Scientist: The target is the ribonuclease P protein component from Candidatus Woesebacteria.

Target sequence: MLSKENRLSAKDNFDRIKKEGKTFQAESFSAVLYKREDDQPIRIGIIISNKISKSAVARNRIKRILKEILLPNIALLKKGYSLIFLVKRKVILKTKEDLRLDMTILLEKMELKNEKNN

Starting binder sequence: MSAAEKALKIVEKAEKKKDEMDEKDFKKLIEELKKVADEDEDDNSDDYLAIFYDFYQYIDSGSDESASKAFSDAKDILKQLIKEEEEENQ

Co-folded model of the target and the binder:
Amino acid sequence: MLSKENRLSAKDNFDRIKKEGKTFQAESFSAVLYKREDDQPIRIGIIISNKISKSAVARNRIKRILKEILLPNIALLKKGYSLIFLVKRKVILKTKEDLRLDMTILLEKMELKNEKNN
Amino acid sequence: MSAAEKALKIVEKAEKKKDEMDEKDFKKLIEELKKVADEDEDDNSDDYLAIFYDFYQYIDSGSDESASKAFSDAKDILKQLIKEEEEENQ
């Protein structure tokens, strides 16, 4: 589970993130990356549509896996960003290792991972 | 009444008049839902984001079919949250 400081919430300006953010693609999910005007920790949200799975158990499992993959990386990600992952239908065919690979690819495309602890 | 129960009431009320709502009305709906979601202290933030995302997708597309799906999906998410709350409290 991500720390509260690293979660997107209703307090974030989602409309602005969606409209002004940059979209990056991987096989299992896409990401919308928005540069904020502050230097607070990265905030992350994960969106899984009911169209992907109507099973809440299945959707919660996918969220848990993605958060487990993200958690060791959080301290290494650049500050001052908001990030929304949009899960794709292919996710239900993917192993945890497949998702980890897609996450690595996406983080590299976004150039988010280049500081250890500043 | 829980944040999810409040949000469901808001969605159901808006759904009754969805055919008369313009973009400004949908943005107002989203803002009302945000206030209620802010009261929810647990791990439900992603569920509320999914609701917001679907309504914003409708606003961007303008499709009547998208509006009906956004309301249906929002209700499904909120009903599941309420069900989980009831099971935890029983």

Colleague: However plausible they seem, the structures and binding effects here are computed rather than measured.

Scientist: What does the first trial, K34M+L49D+Q57H, do to the binder?

Colleague: It is predicted to bind much worse. In the starting design, Lys34 on helix 2 rests against target Ala10, while on helix 3 Leu49 meets target Leu8 and Gln57 hydrogen-bonds to target Lys18. The variant has no reliable docked structure. Putting a charge against a leucine may be costly, but the three substitutions can't be separated. We keep the start.

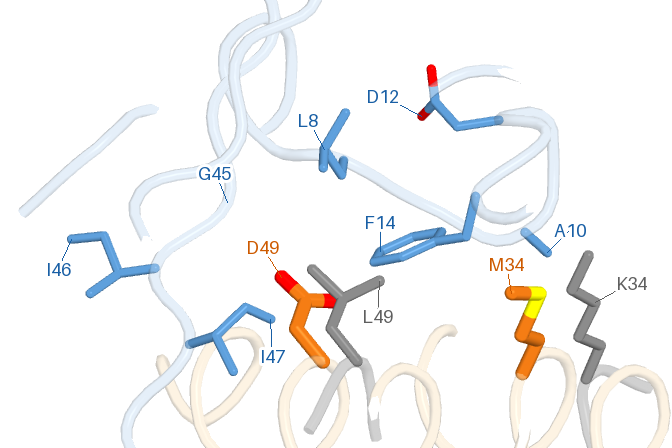
Binder substitutions L49D and K34M near target Leu8, Ala10 and Phe14, with old side chains gray, new ones orange and target residues blue. Only one of the repeated predictions is pictured each time, with dashes for its possible hydrogen bonds; the description keeps to bonds found in a majority of the models.

Scientist: What about D42S+A50T?

Colleague: That pair is predicted to stabilize the complex and becomes the working design. On helix 3, Ala50 only grazes target Ile47 and Ile48, whereas threonine packs against Ile47 and hydrogen-bonds to the Ile48 backbone. Having both a methyl and a hydroxyl plausibly suits that spot. The loop substitution, D42S, gives up only a faint contact with target Arg7, though it may contribute too.

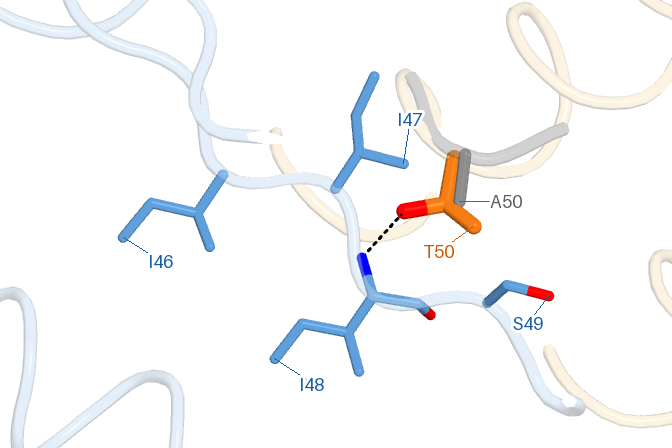
A50T beside target Ile47 and Ile48.

Scientist: And Y56E+D60S, further along helix 3?

Colleague: Predicted binding is about the same, so neither is kept. Tyr56 lies against target Phe14 and Asp15, and glutamate replaces that packing with a like charge near Asp15. Ser60 loses a salt bridge to target Lys18 but also removes Asp60's own repulsion with Asp15, which may offset some of the cost.

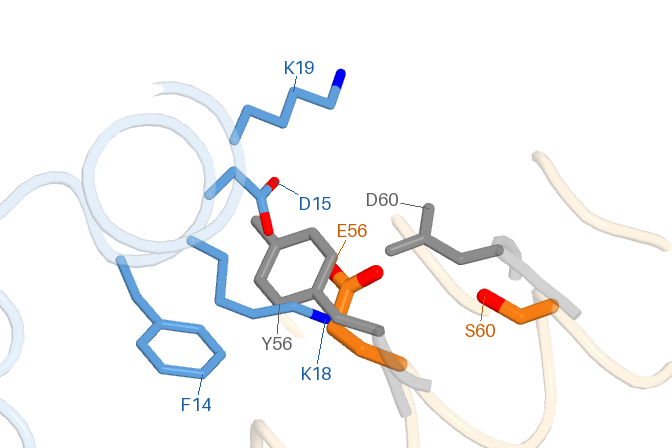
Y56E and D60S near target Phe14, Asp15 and Lys18.

Scientist: How does F52L+E84K fare?

Colleague: It leaves predicted stability essentially unchanged and isn't adopted. Leucine at 52 on helix 3 packs against target Ala10 as phenylalanine does, suggesting a ring isn't essential. On helix 4, Lys84 loses the hydrogen bond Glu84 makes to target Asn60, at no evident net cost.

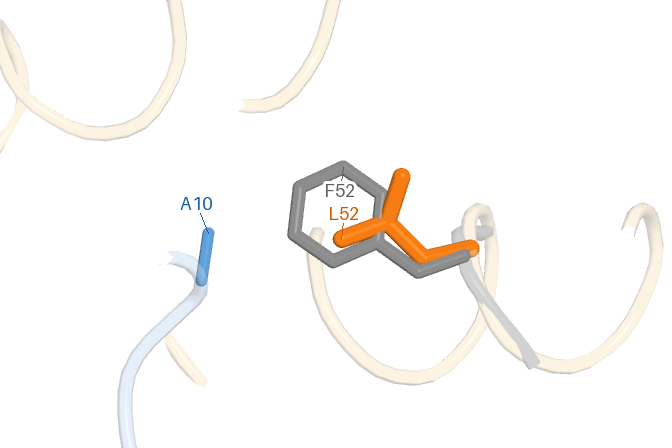
F52L next to target Ala10.

Scientist: Next is D47N+K69R.

Colleague: No real change in binding is predicted, and the working design stands. On helix 3, Asp47's salt bridge to target Lys63 becomes a hydrogen bond from asparagine. On helix 4, Arg69 lies against target Lys51 as Lys69 does. Both substitutions preserve their partners, which may explain the tolerance.

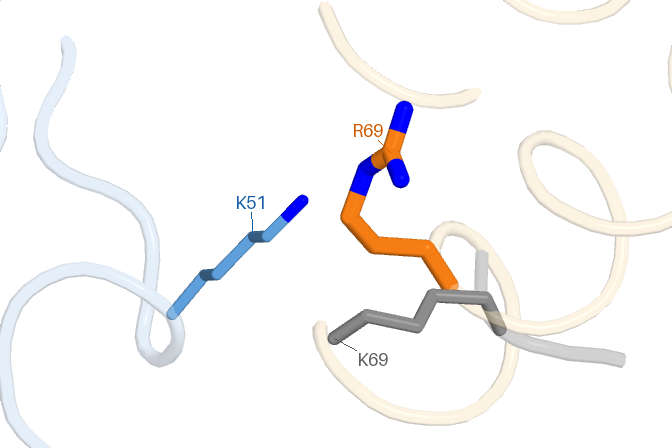
K69R alongside target Lys51.

Scientist: What happens with L49M+T50L?

Colleague: This is predicted to destabilize the complex severely, so it is dropped. Leu49 normally meets target Leu8, and Thr50 meets target Ile47 and the Ile48 backbone. The variant's placement is too uncertain to read contacts from. Leucine at 50 is bulkier and has no hydroxyl for the backbone bond, a possible cause, though methionine may share the blame.

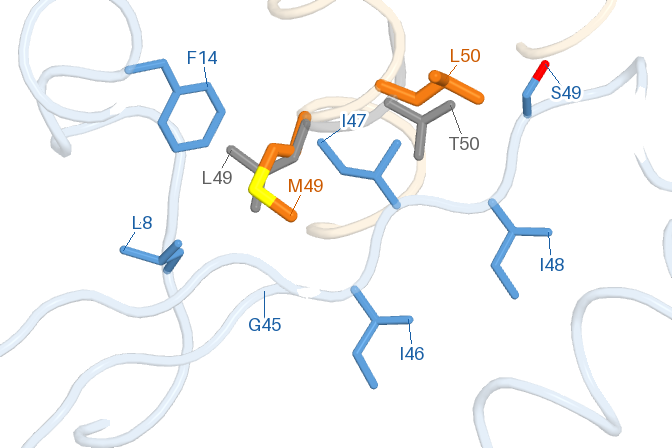
L49M and T50L near target Leu8, Ile47 and Ile48.

Scientist: And D43Y+Y53R+D73L?

Colleague: It is predicted to bind far worse and is discarded. In the working design, loop residue Asp43 forms a salt bridge with target Arg7, and Asp73 on helix 4 touches target Asn50. Tyr53 on helix 3 nestles among target Phe14, Lys18, Ile47 and Leu86, a largely nonpolar patch that probably suits a ring better than a charge. With no dependable model of the variant complex, that remains an inference.

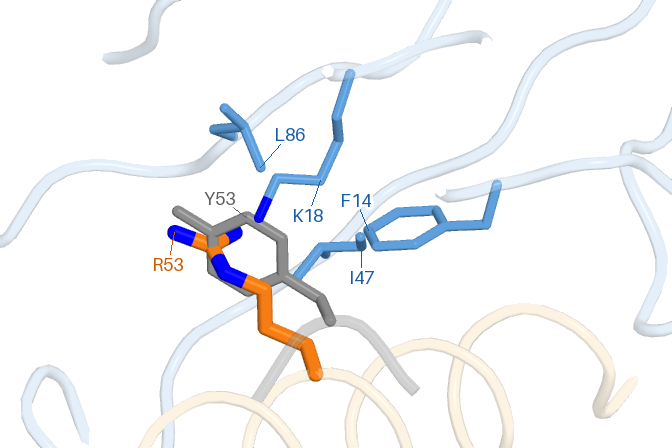
Y53R among target Phe14, Lys18, Ile47 and Leu86.

Scientist: What does D38A+K69E do?

Colleague: It is predicted to bind better, and both substitutions enter the working design. On helix 2, Ala38 still packs against target Lys11, though without aspartate's salt bridge. Glu69 only brushes target Lys51, and binder Ser45 gains packing against target Ser9. The contacts don't readily explain the gain, although replacing a positive charge near a lysine may ease repulsion.

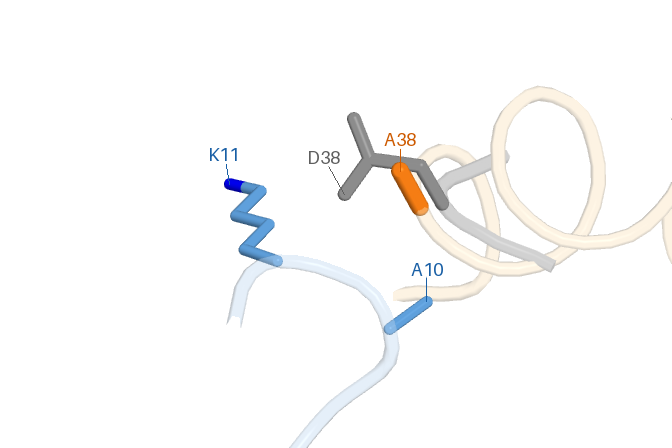
D38A beside target Ala10 and Lys11.

Scientist: How about D43N+D47K+F52Y?

Colleague: The set is predicted to destabilize the complex greatly and is rejected. Asp43 now bridges to target Arg7 and Lys67; asparagine retains a hydrogen bond to Arg7 but neither salt bridge. Lys47 trades the bridge to target Lys63 for a hydrogen bond to target Asn60, and Tyr52 only skims target Ala10 and Phe14. Losing two acids and adding a lysine probably suits this basic surface poorly.

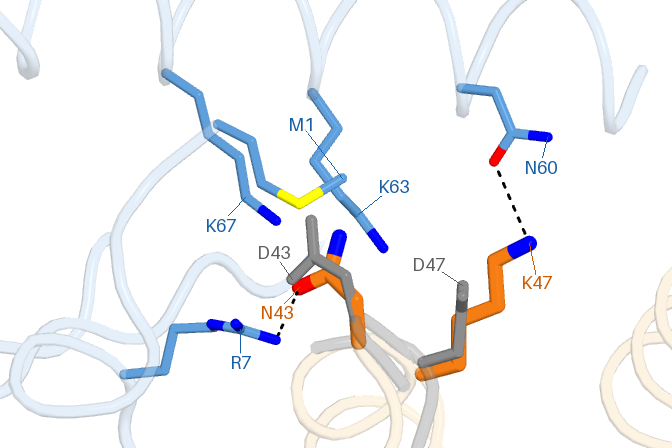
D43N and D47K near target Arg7, Asn60, Lys63 and Lys67.

Scientist: And F52Y+D76I?

Colleague: That is predicted to bind worse, so the working design stays. Tyr52 again loosens the packing on target Ala10. On helix 4, Ile76 gives up aspartate's salt bridge to target Arg59. Binder Leu49 also shifts from target Leu8 toward Phe14 and Gly45, so either the lost charge pair or the repacking could be responsible.

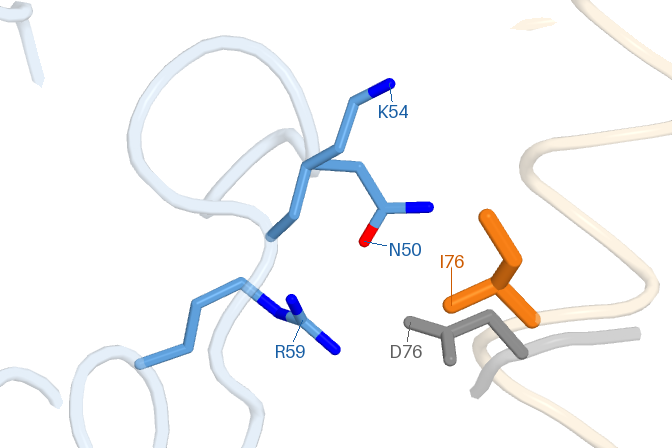
D76I near target Asn50 and Arg59.

Scientist: What comes of D46F+D54S?

Colleague: It is predicted to destabilize the complex, and we leave it behind. Asp46 on helix 3 hydrogen-bonds to the backbone of target Ile46 and pairs with target Lys67. Phenylalanine packs more widely, reaching target Arg7, but can make neither polar interaction, and the extra surface apparently doesn't compensate. Ser54, on the same helix, loses only a marginal contact with target Ser49.

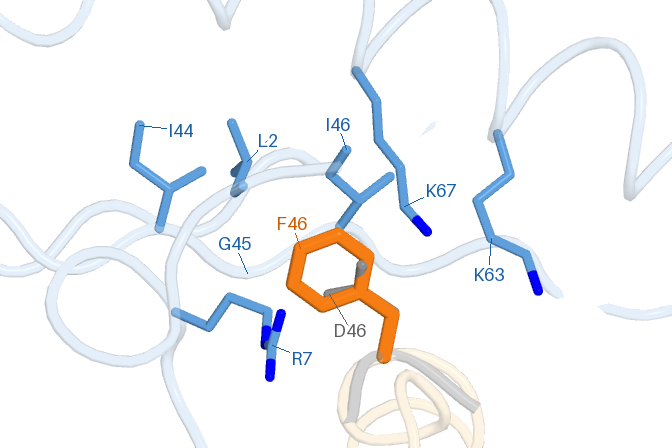
D46F near target Arg7, Ile46, Lys63 and Lys67.

Scientist: What about D43V+Y53R?

Colleague: This variant is predicted to bind much worse and isn't kept. Val43 still touches target Met1 but loses the salt bridges to target Arg7 and Lys67. Arg53 reaches target Phe14, Ile47 and Leu86 but no longer Lys18, and brings a charge into nonpolar surroundings. Both substitutions look unfavorable, and neither is isolated.

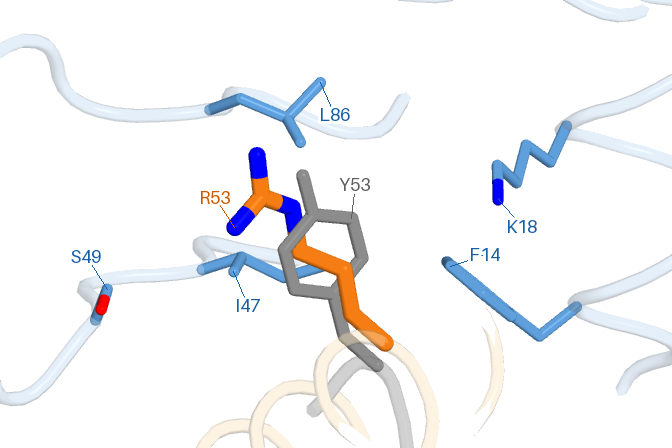
Y53R facing target Phe14, Lys18, Ile47 and Leu86.

Scientist: And A38E+E41D+S45D?

Colleague: Together they are predicted to stabilize the complex, giving a new working design. At the start of helix 3, Asp45 exchanges serine's hydrogen bond to the target Leu8 backbone for a salt bridge with target Arg7, while still touching target Ser9. Glu38 packs against target Lys11 as alanine does, and loop residue Asp41 loses glutamate's bridge to target Lys4. The added negative charge plausibly helps, but credit belongs to the set.

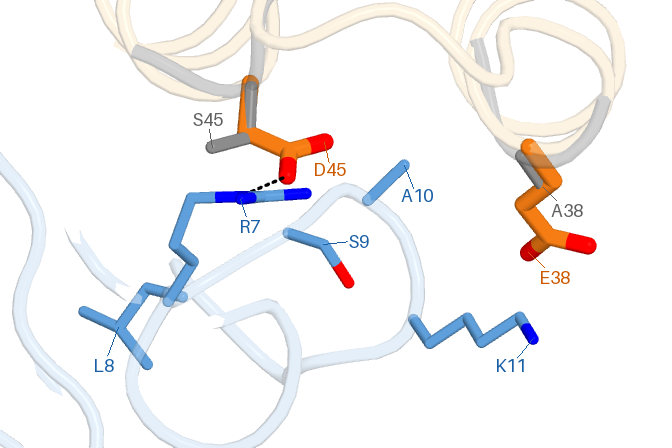
S45D and A38E beside target Arg7, Ser9 and Lys11.

Scientist: How does K27Y+D73S+D76N compare?

Colleague: It is predicted to bind about equally well and isn't carried forward. Ser73 stays against target Asn50 but loses aspartate's hydrogen bond to it and the salt bridge to target Lys54. Asn76 gains hydrogen bonds to target Asn50 and Arg59, perhaps making up the difference. On helix 2, Tyr27 just reaches target Lys19, where lysine has no lasting contact.

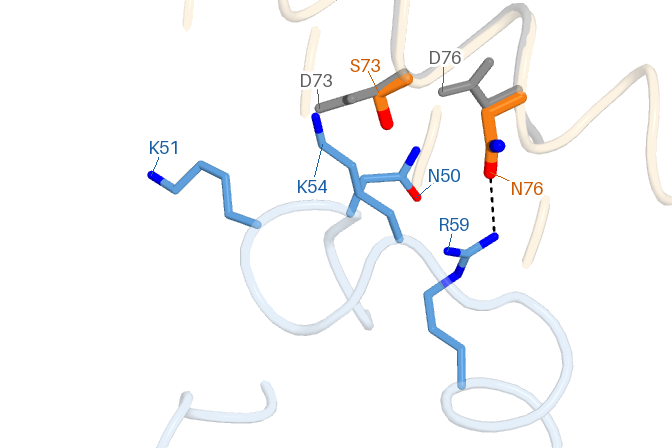
D73S and D76N near target Asn50, Lys54 and Arg59.

Scientist: What does D46N+F52L do?

Colleague: It is predicted to bind worse, so we keep the working design. Asn46 preserves the hydrogen bond to the target Ile46 backbone but loses the salt bridge to target Lys67 and the packing on target Gly45. Leu52 now hardly reaches target Ala10. Since an earlier design tolerates F52L, I suspect the missing charge at 46, though Leu52 packs less well here.

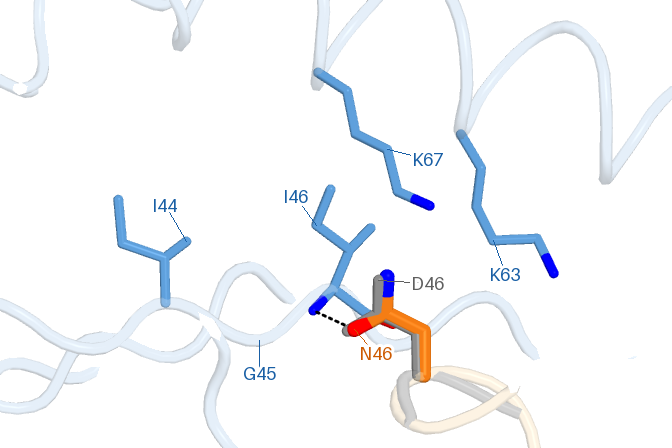
D46N near target Gly45, Ile46 and Lys67.

Scientist: And D46F+T50I?

Colleague: That pair is predicted to destabilize the complex sharply and is set aside. Phe46 again spreads over the target while forfeiting the bonds to target Ile46 and Lys67. Ile50 keeps threonine's packing on target Ile47 but cannot hydrogen-bond to the Ile48 backbone. Losing both backbone bonds may explain why this fares worse than D46F+D54S.

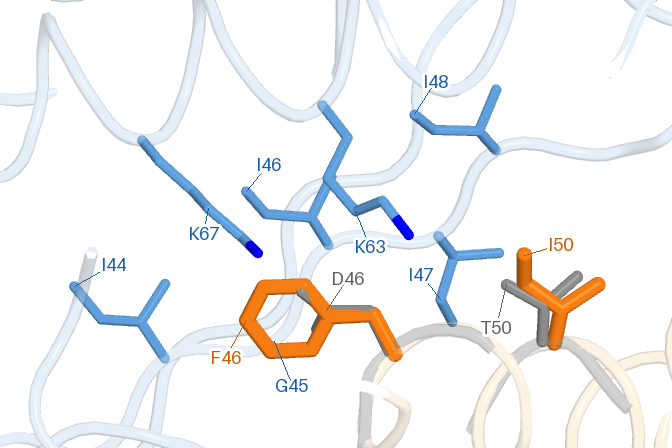
D46F and T50I along target Ile46, Ile47 and Ile48, with Lys67 nearby.

Scientist: Which design is best overall?

Colleague: The one carrying D38E+E41D+D42S+S45D+A50T+K69E, which is predicted to bind much better than the start. In its confidently modelled interface, Glu69 forms a salt bridge with target Lys51.

Final binder sequence: MSAAEKALKIVEKAEKKKDEMDEKDFKKLIEELKKVAEEDDSDNDDDYLTIFYDFYQYIDSGSDESASEAFSDAKDILKQLIKEEEEENQ

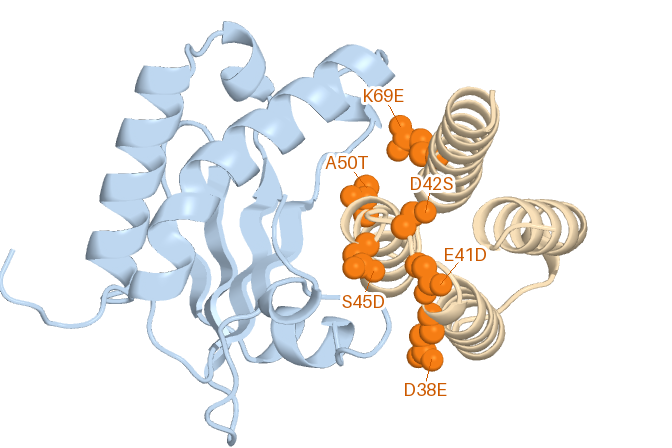
The whole final complex, with the target pale blue, the binder pale orange and side chains that differ from the start as orange spheres.

Scientist: So what does this target want from a binder?

Colleague: The predictions favor an interface centered on helix 3, with acids at binder positions 43, 45 and 46 facing target Arg7 and Lys67. Asp46 and Thr50 hydrogen-bond to the target backbone at Ile46 and Ile48. Leu49, Phe52 and Tyr53 supply nonpolar packing against target Leu8, Ala10 and the patch around Phe14 and Ile47. Positions 56, 60, 73 and 84 appear more forgiving.

The predictions argue against removing the charge at 43 or 46, large nonpolar residues at 50, tyrosine at 52, and charges at 49 or 53, though each is seen only alongside other substitutions. Extra packing doesn't seem to repay a lost backbone hydrogen bond.